# Nanobody substitutions against a Mucilaginibacter DUF5615 protein

The target is a DUF5615 domain-containing protein from Mucilaginibacter.

Target sequence: MKFLIDAQISPLLCDILKQKGYDTKHVRELMIGTLTSDSIIMDSADQENRVMITKDYDFYYAHFMYKKPSKLLLITLGNTKNRILFDSIRDNIALIESLFENYDFLELNSEGVVIREI

Starting nanobody, numbered sequentially: QVQLVESGGGLVQAGGSLRLSCAASRSNISNAILGWYRQAPGKQRELVADISPNGLTRYADSVKGRFTIARDNAKNTAYLQMNSLKPEDTAVYYCNALLPGSGLPDLWGQGTQVTVSS

Folding the sequences together gives this model.
Amino acid sequence: MKFLIDAQISPLLCDILKQKGYDTKHVRELMIGTLTSDSIIMDSADQENRVMITKDYDFYYAHFMYKKPSKLLLITLGNTKNRILFDSIRDNIALIESLFENYDFLELNSEGVVIREI
Amino acid sequence: QVQLVESGGGLVQAGGSLRLSCAASRSNISNAILGWYRQAPGKQRELVADISPNGLTRYADSVKGRFTIARDNAKNTAYLQMNSLKPEDTAVYYCNALLPGSGLPDLWGQGTQVTVSS
């Protein structure tokens, strides 16, 4: 399972997911000038079969309307310390991987995983 | 700020019908993606139905043909018509609204209990 991590999320999450055996990139690795558009980020994720991890609800709207990115994990833990995010990912990543076999959009909040896709 | 208020839940016999309503206050939801989720005890919260601002609807396979989502933008309200109810439909039902481009988290109602007796 492959991931692409959005700019608002620490690159240290890449290291955590790589340690668990997941092919993971951060959007700063896609560097195209000083700004990388949302369309380019989503195209990169879909071309490489990556689940996009983001806090930005605009990617939810894009997924709903255009099925792009094709697979999305939305983080809604709020303004929390990175350790809380990392622990939540560690605790839930096996469930998340299992659910992505049948679903394309999941949310990770303080209560756990929400299935946002039909 | 914006508040979603669910109503219409209750106890009903199998084969019966209920209509859930979700009214928004203090914000116009005509441009929102509106959704109904449910959570049974011990299960993940899951999307049941959603409706785009343009009226495009989607349904979980378990409710297709039995449930109908609708929006009434003039009343700032979403509806879920639930027909042919089964005991497995028993859950707390939550209304959700995502306003694209707002930068704000999506909105959740408090939930309304639906109990379907055999």
């Amino acid at each position: 399972m492959k991931f692409l991590i959005d700019a608002q999320i620490s690159p240290l999450l890449c290291d955590i997911l790589k340690q668990k055996g997941y092919d993971t990139k951060h959007v700063r690795e896609l560097m195209i000038g000083t700004l990388t558009s949302d369309s380019i980020i989503m195209d990169s994720a879909d071309q490489e079969n990556r689940v996009m991890i983001t806090k930005d609800y605009d990617f939810y709207y894009a997924h709903f309307m255009y099925k792009k990115p094709s697979k999305l994990l939305l983080i809604t833990l709020g303004n929390t310390k990175n350790r809380i995010l990392f622990d939540s990912i560690r605790d839930n990543i096996a469930l998340i991987e299992s659910l992505f076999e049948n679903y394309d959009f999941l949310e990770l909040n303080s209560e756990g995983v929400v299935i946002r896709e039909i | 700020q914006v508040q979603l208020v669910e109503s219409g839940g209750g106890l009903v016999q199998a084969g019966g019908s209920l209509r859930l309503s979700c009214a928004a206050s203090r914000s116009n939801i005509s441009n929102a993606i509106l959704g109904w989720y449910r959570q049974a005890p011990g299960k993940q919260r899951e999307l049941v139905a959603d409706i785009s601002p343009n009226g495009l609807t989607r349904y979980a396979d378990s409710v297709k043909g039995r449930f109908t989502i609708a929006r009434d933008n003039a009343k700032n309200t979403a509806y879920l018509q639930m027909n042919s109810l089964k005991p497995e439909d028993t859950a707390v039902y939550y209304c959700n609204a995502l306003l694209p481009g707002s930068g704000l988290p999506d909105l959740w109602g408090q939930g309304t209990q639906v109990t379907v007796s055999s």

Every structure and binding outcome here is computed, and none has been measured.

## CDR2, CDR3 and the target's aromatic helix

The first candidate puts leucine in place of Ser52, lysine in place of Leu56 and serine in place of Asp106. Ser52 touches the target's Phe64, and Leu56 has no steady partner. Asp106 meets target Tyr57 and pairs with Arg116, but lies near the like-charged Glu107.

The result is a large predicted gain, and this candidate becomes the template on which further substitutions are made. Leu52 spreads across target Tyr61, Phe64 and Met65, Lys56 reaches Met65, and Ser106 hydrogen-bonds to Glu107. Better hydrophobic coverage and relief of charge repulsion probably both help, though their shares cannot be separated.

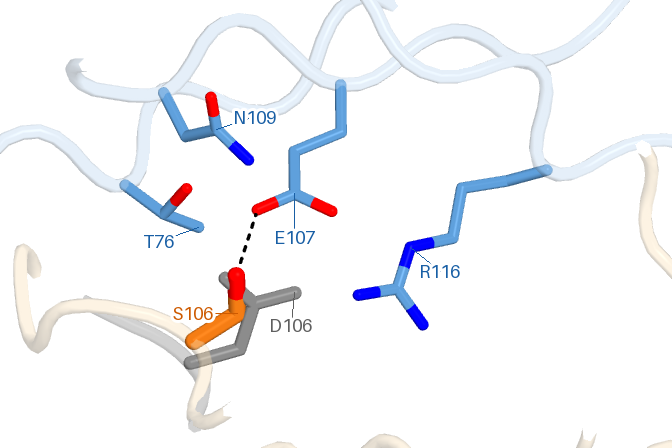
Serine in place of Asp106 near target Thr76, Glu107, Asn109 and Arg116, with the old side chain gray and laid onto the new pose, the new one orange and the target blue. Only one of the repeated predictions is pictured each time, with dashes for its possible hydrogen bonds; the text goes by what most predictions agree on, which may be fewer bonds.

Next comes lysine in place of Pro100, a CDR3 residue that rests against the target's Tyr57. This is predicted to improve binding, and Lys100 joins the template. It keeps the tyrosine contact and adds a salt bridge to target Asp58. Lysine probably suits the spot because its hydrocarbon stem can lie along the ring while its charged tip reaches the acid.

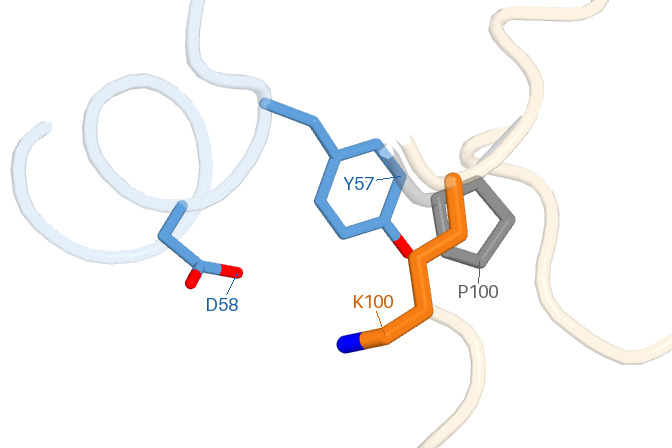
Lysine in place of Pro100, with target Tyr57 and Asp58.

Another candidate has tyrosine in place of Arg58, which touches the target's Phe64 and Ile118 and hydrogen-bonds to the backbone of Arg116. It is predicted to be very damaging and is set aside. No reliable pose emerges, so new contacts cannot be read. A rigid ring may be unable to copy arginine's combination of flexible reach and hydrogen bonding.

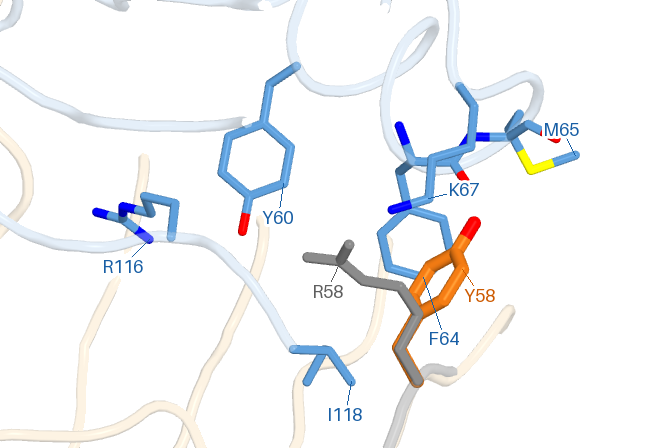
Tyrosine in place of Arg58, laid onto the earlier pose, with target residues including Phe64, Arg116 and Ile118.

## Loop contacts around target Tyr57 and Tyr61

Methionine in place of Leu99 is combined with arginine in place of Pro105. Leu99 grazes the target's Tyr57, while Pro105 sits against Gly78. The pair underperforms in silico, and the template stands.

Met99 finds no steady partner, and Arg105 only brushes target Thr76 and Gly78. The binder's Leu104 gains hydrophobic contacts, but Leu98 and Gly101 lose their hold on target Tyr57, and the Lys100 salt bridge disappears. This suggests that CDR3 rearranges at a net cost.

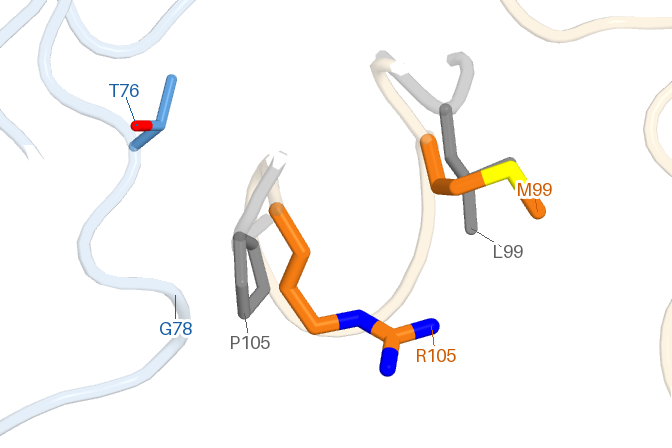
Arginine in place of Pro105 and methionine in place of Leu99, with target Thr76 and Gly78.

The following candidate carries proline in place of Asn54, isoleucine in place of Lys56 and proline in place of Lys100. Asn54 hydrogen-bonds to the target's Tyr61, Lys56 lies over Phe64 and Met65, and Lys100 touches Tyr57 and pairs with Asp58.

The combination is predicted to impair binding and is dropped. Pro54 touches target Tyr61 without the hydrogen bond, Ile56 keeps only Met65, and Pro100 keeps only Tyr57. Undoing the earlier gain at position 100 probably explains at least part of the decline.

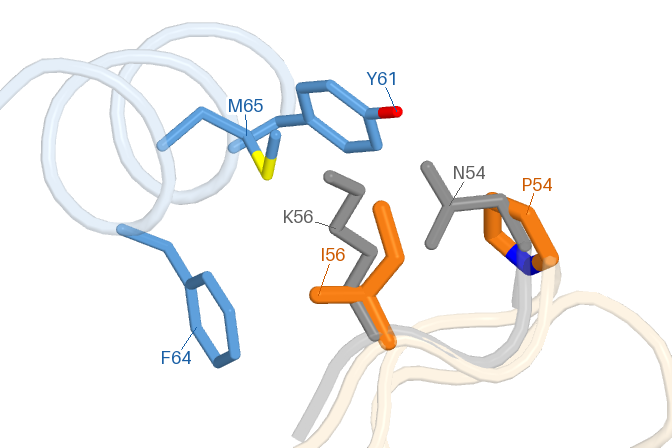
Isoleucine in place of Lys56 and proline in place of Asn54, with target Tyr61, Phe64 and Met65.

Isoleucine in place of Pro53 comes with glutamate in place of Gly101 and arginine in place of Leu104. Pro53 skims the target's Tyr57 and Tyr61, Gly101 forms a backbone hydrogen bond with Tyr57, and Leu104 skims Thr76 and Gly78.

A large predicted loss leaves the template unchanged. Ile53 and Arg104 make only faint contact, and Glu101 makes nothing steady. The Lys100 salt bridge and a hydrogen bond from the binder's Asn31 to target Tyr57 also vanish. Proline and glycine often set a loop's shape, so replacing them may displace neighboring residues.

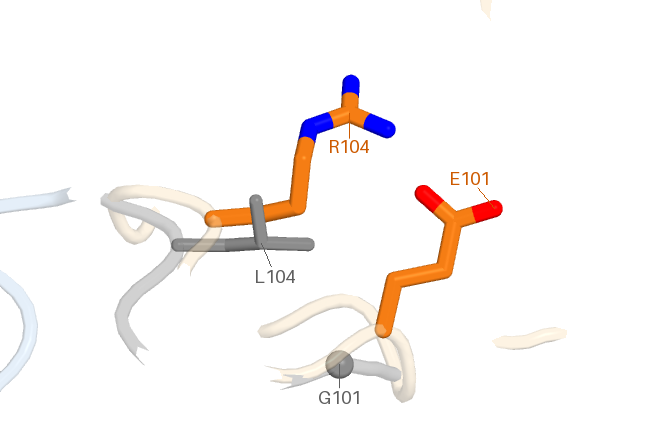
Glutamate in place of Gly101 and arginine in place of Leu104, with no target residue close enough to draw.

Now the substitutions are glycine in place of Arg58, arginine in place of Tyr59 and phenylalanine in place of Leu99. Arg58 spans the target's Phe64, Arg116 and Ile118, whereas Tyr59 and Leu99 only graze Ile118 and Tyr57, respectively.

This candidate underperforms badly in silico and is discarded. The model cannot place it with confidence. Losing Arg58 is the leading suspect, since tyrosine alone at that position has a similar effect.

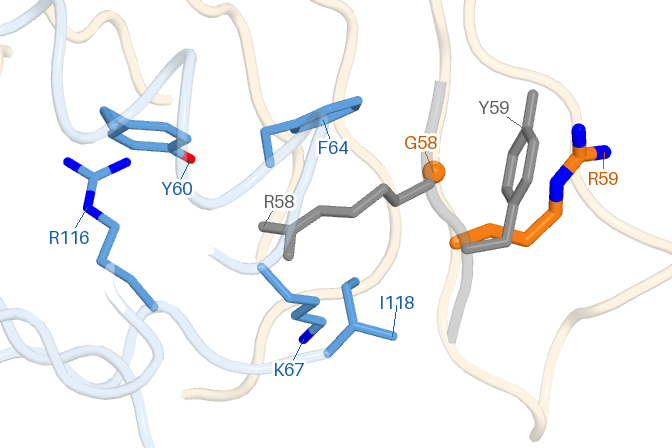
Glycine in place of Arg58 and arginine in place of Tyr59, laid onto the earlier pose, with target residues including Phe64, Arg116 and Ile118.

## CDR1 and the CDR3 contacts with target acids

In CDR1, threonine goes in place of Asn28, which has no lasting contact with the target. The substitution is predicted to be harmless but brings no clear gain, so the template keeps asparagine. Thr28 is equally unengaged, which likely explains why this polar exchange matters little.

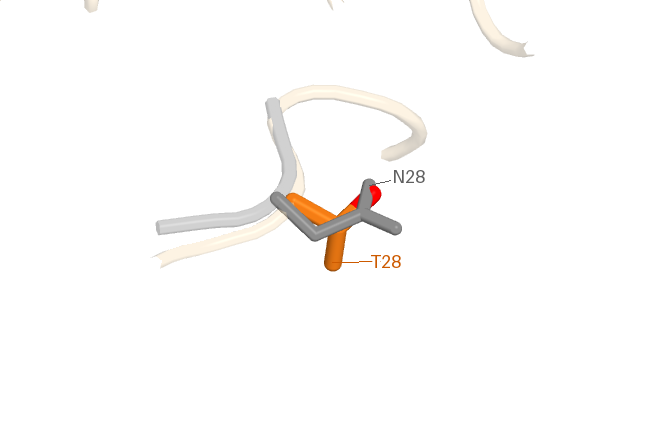
Threonine in place of Asn28, with no target residue close enough to draw.

Aspartate in place of Lys100 is tested with tyrosine in place of Leu104 and lysine in place of Ser106. Lys100 touches the target's Tyr57 and pairs with Asp58, Leu104 brushes Thr76 and Gly78, and Ser106 hydrogen-bonds to Glu107.

The set is predicted to impair binding severely and is not kept. It yields no trustworthy pose. In the template's geometry, Asp100 would face target Asp58 and Lys106 would lie near target Arg116, so either could introduce repulsion.

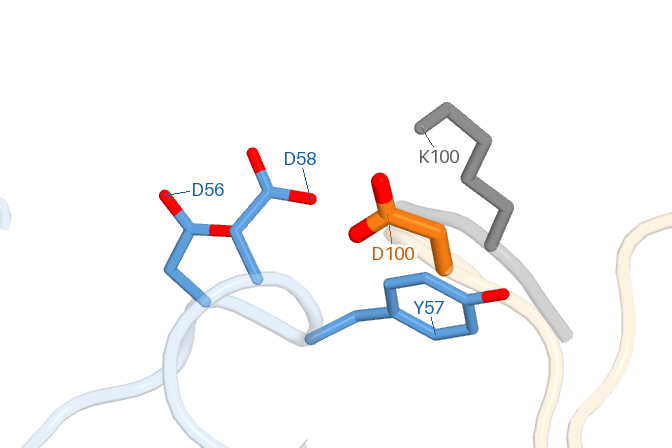
Aspartate in place of Lys100, laid onto the earlier pose, with target Asp56, Tyr57 and Asp58.

A single substitution puts glutamate in place of Ser106, the hydrogen-bond partner of the target's Glu107. The predicted loss is large, and serine stays.

Glu106 gains a salt bridge to target Arg116 and a hydrogen bond to Asn109, but it sits close to Glu107, as the starting aspartate does. The binder's Trp108 also loses target Val114. A new salt bridge apparently cannot offset the neighboring like charge and the disturbed packing.

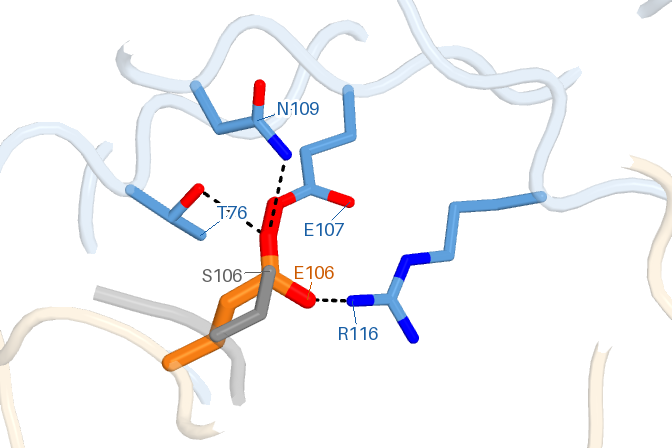
Glutamate in place of Ser106, with target Thr76, Glu107, Asn109 and Arg116.

## Loop backbones and the surface around target Tyr60

The next candidate has leucine in place of Ile33, threonine in place of Asn54 and methionine in place of Leu99. Ile33 lies against the target's Tyr57 and Tyr60, Asn54 hydrogen-bonds to Tyr61, and Leu99 grazes Tyr57.

These conservative substitutions are predicted to be harmful together, and none is retained. Leu33 shifts to target Tyr60 and Phe64, Thr54 loses the hydrogen bond, and Met99 remains marginal. The Lys100 salt bridge goes too, so lost polar contacts are a plausible cause.

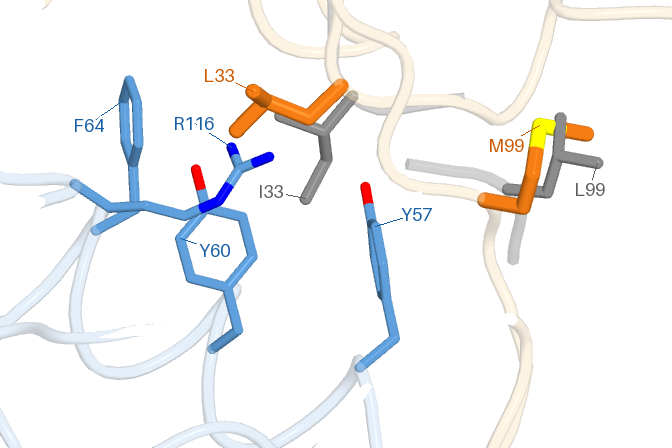
Leucine in place of Ile33 and methionine in place of Leu99, with target Tyr57, Tyr60, Phe64 and Arg116.

Phenylalanine is then tried in place of Pro53, which lightly touches the target's Tyr57 and Tyr61. It is predicted to be highly damaging, and proline remains.

Phe53 only grazes a different target residue, Tyr103, while the binder's Asn54 loses its bond to Tyr61 and Lys56 leaves Met65. Proline's value probably lies in positioning CDR2, which would explain how so faint a contact can matter so much.

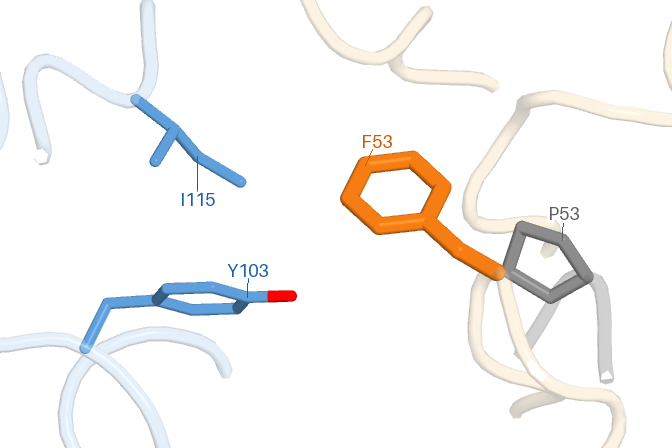
Phenylalanine in place of Pro53, with the old binder laid onto the new pose and target Tyr103 and Ile115 drawn.

Methionine in place of Leu99 returns, now with arginine in place of Gly101 and valine in place of Leu104. Gly101 has its backbone bond to the target's Tyr57, and the leucines lightly touch Tyr57, Thr76 and Gly78.

The outcome is a predicted loss, so the template holds. Met99 and Val104 contribute little contact, Arg101 loses the backbone bond, and Lys100 parts from target Asp58. That salt bridge breaks in each Met99 candidate, although methionine is never tested alone.

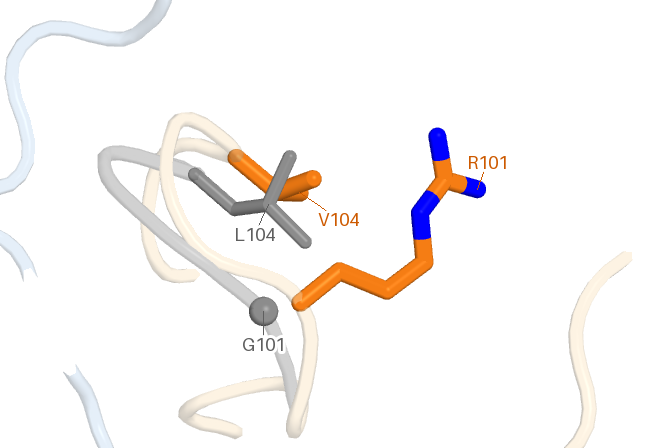
Arginine in place of Gly101 and valine in place of Leu104, with no target residue close enough to draw.

Another pairing puts isoleucine in place of Lys56, which covers the target's Phe64 and Met65, and serine in place of Gly101, the backbone partner of Tyr57. It is predicted to impair binding sharply and is left behind.

Ile56 again reaches only target Met65, and Ser101 has no steady contact. Even a small side chain may disturb the glycine's turn, but these contacts do not fully explain the size of the loss.

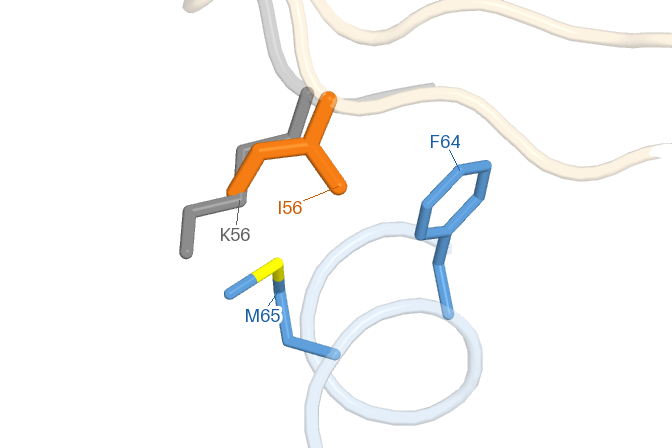
Isoleucine in place of Lys56, with target Phe64 and Met65.

Threonine in place of Leu52 is joined by phenylalanine in place of Pro53 and alanine in place of Gly103. Leu52 covers the target's Tyr61, Phe64 and Met65, Pro53 skims Tyr57 and Tyr61, and Gly103 makes backbone hydrogen bonds with Lys55 and Gly78.

This candidate underperforms heavily in silico and is not adopted. Its placement is too uncertain to interpret. Phe53 alone already brings a large predicted loss, so the effects of the other substitutions are unknown.

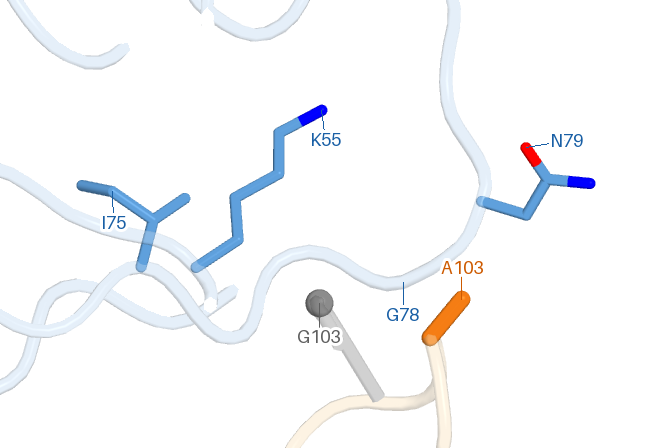
Alanine in place of Gly103, laid onto the earlier pose, with target Lys55, Ile75, Gly78 and Asn79.

Tyrosine in place of Leu98 is paired with proline in place of Leu104. Leu98 rests against the target's Tyr57 and Tyr60, while Leu104 brushes Thr76 and Gly78. The pair is predicted to be advantageous and enters the template.

Tyr98 keeps both aromatic partners, extends to target Lys55, Leu74 and Thr76, and hydrogen-bonds to the Lys55 backbone. Pro104 has no steady contact, though it may reshape the loop. The binder's Gly101, Ser102 and Gly103 lose hydrogen bonds to target Tyr57, Gln8 and Lys55, respectively. The better-filled surface around Tyr98 probably outweighs these losses, but neither substitution is isolated.

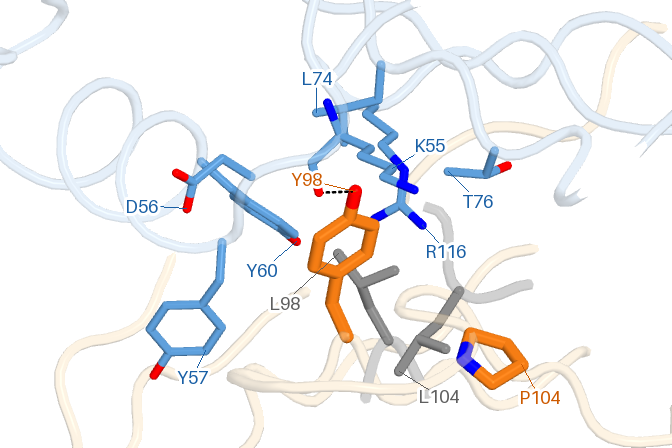
Tyrosine in place of Leu98 and proline in place of Leu104, with target residues including Lys55, Tyr57, Tyr60, Leu74 and Thr76.

## The whole interface

This template is the best design overall, with a confidently modelled interface and a large predicted gain over the start. It carries Leu52, Lys56, Tyr98, Lys100, Pro104 and Ser106.

Final sequence: QVQLVESGGGLVQAGGSLRLSCAASRSNISNAILGWYRQAPGKQRELVADILPNGKTRYADSVKGRFTIARDNAKNTAYLQMNSLKPEDTAVYYCNAYLKGSGPPSLWGQGTQVTVSS

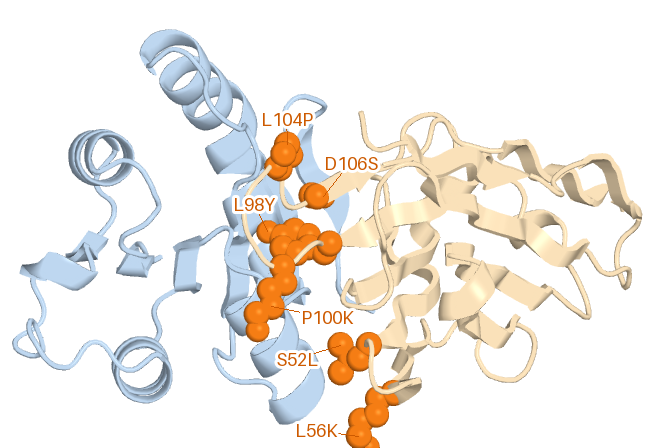
The final complex, with the target pale blue, the binder pale orange and the side chains that differ from the start as orange spheres.

The predictions favor covering the target's Tyr57, Tyr60, Tyr61, Phe64 and Met65 with hydrophobic or aromatic side chains, here the binder's Ile33, Leu52 and Tyr98, supported by Asn54's hydrogen bond and Lys56's long stem. They favor lysine at binder position 100 opposite target Asp58, a small neutral hydrogen-bonding residue at 106 beside target Glu107, and arginine at 58 reaching from target Phe64 to Arg116 and Glu117. The framework's Tyr37, Gln44, Arg45, Leu47 and Trp108, never varied here, hold the target's Glu111 and Val114 through Glu117, partly by backbone pairing.

The predictions disfavor an acid at binder position 106, a bulky ring at 53 and the loss of Arg58. Replacing Gly101 or Leu99 also warrants caution, although that evidence comes only from combined substitutions.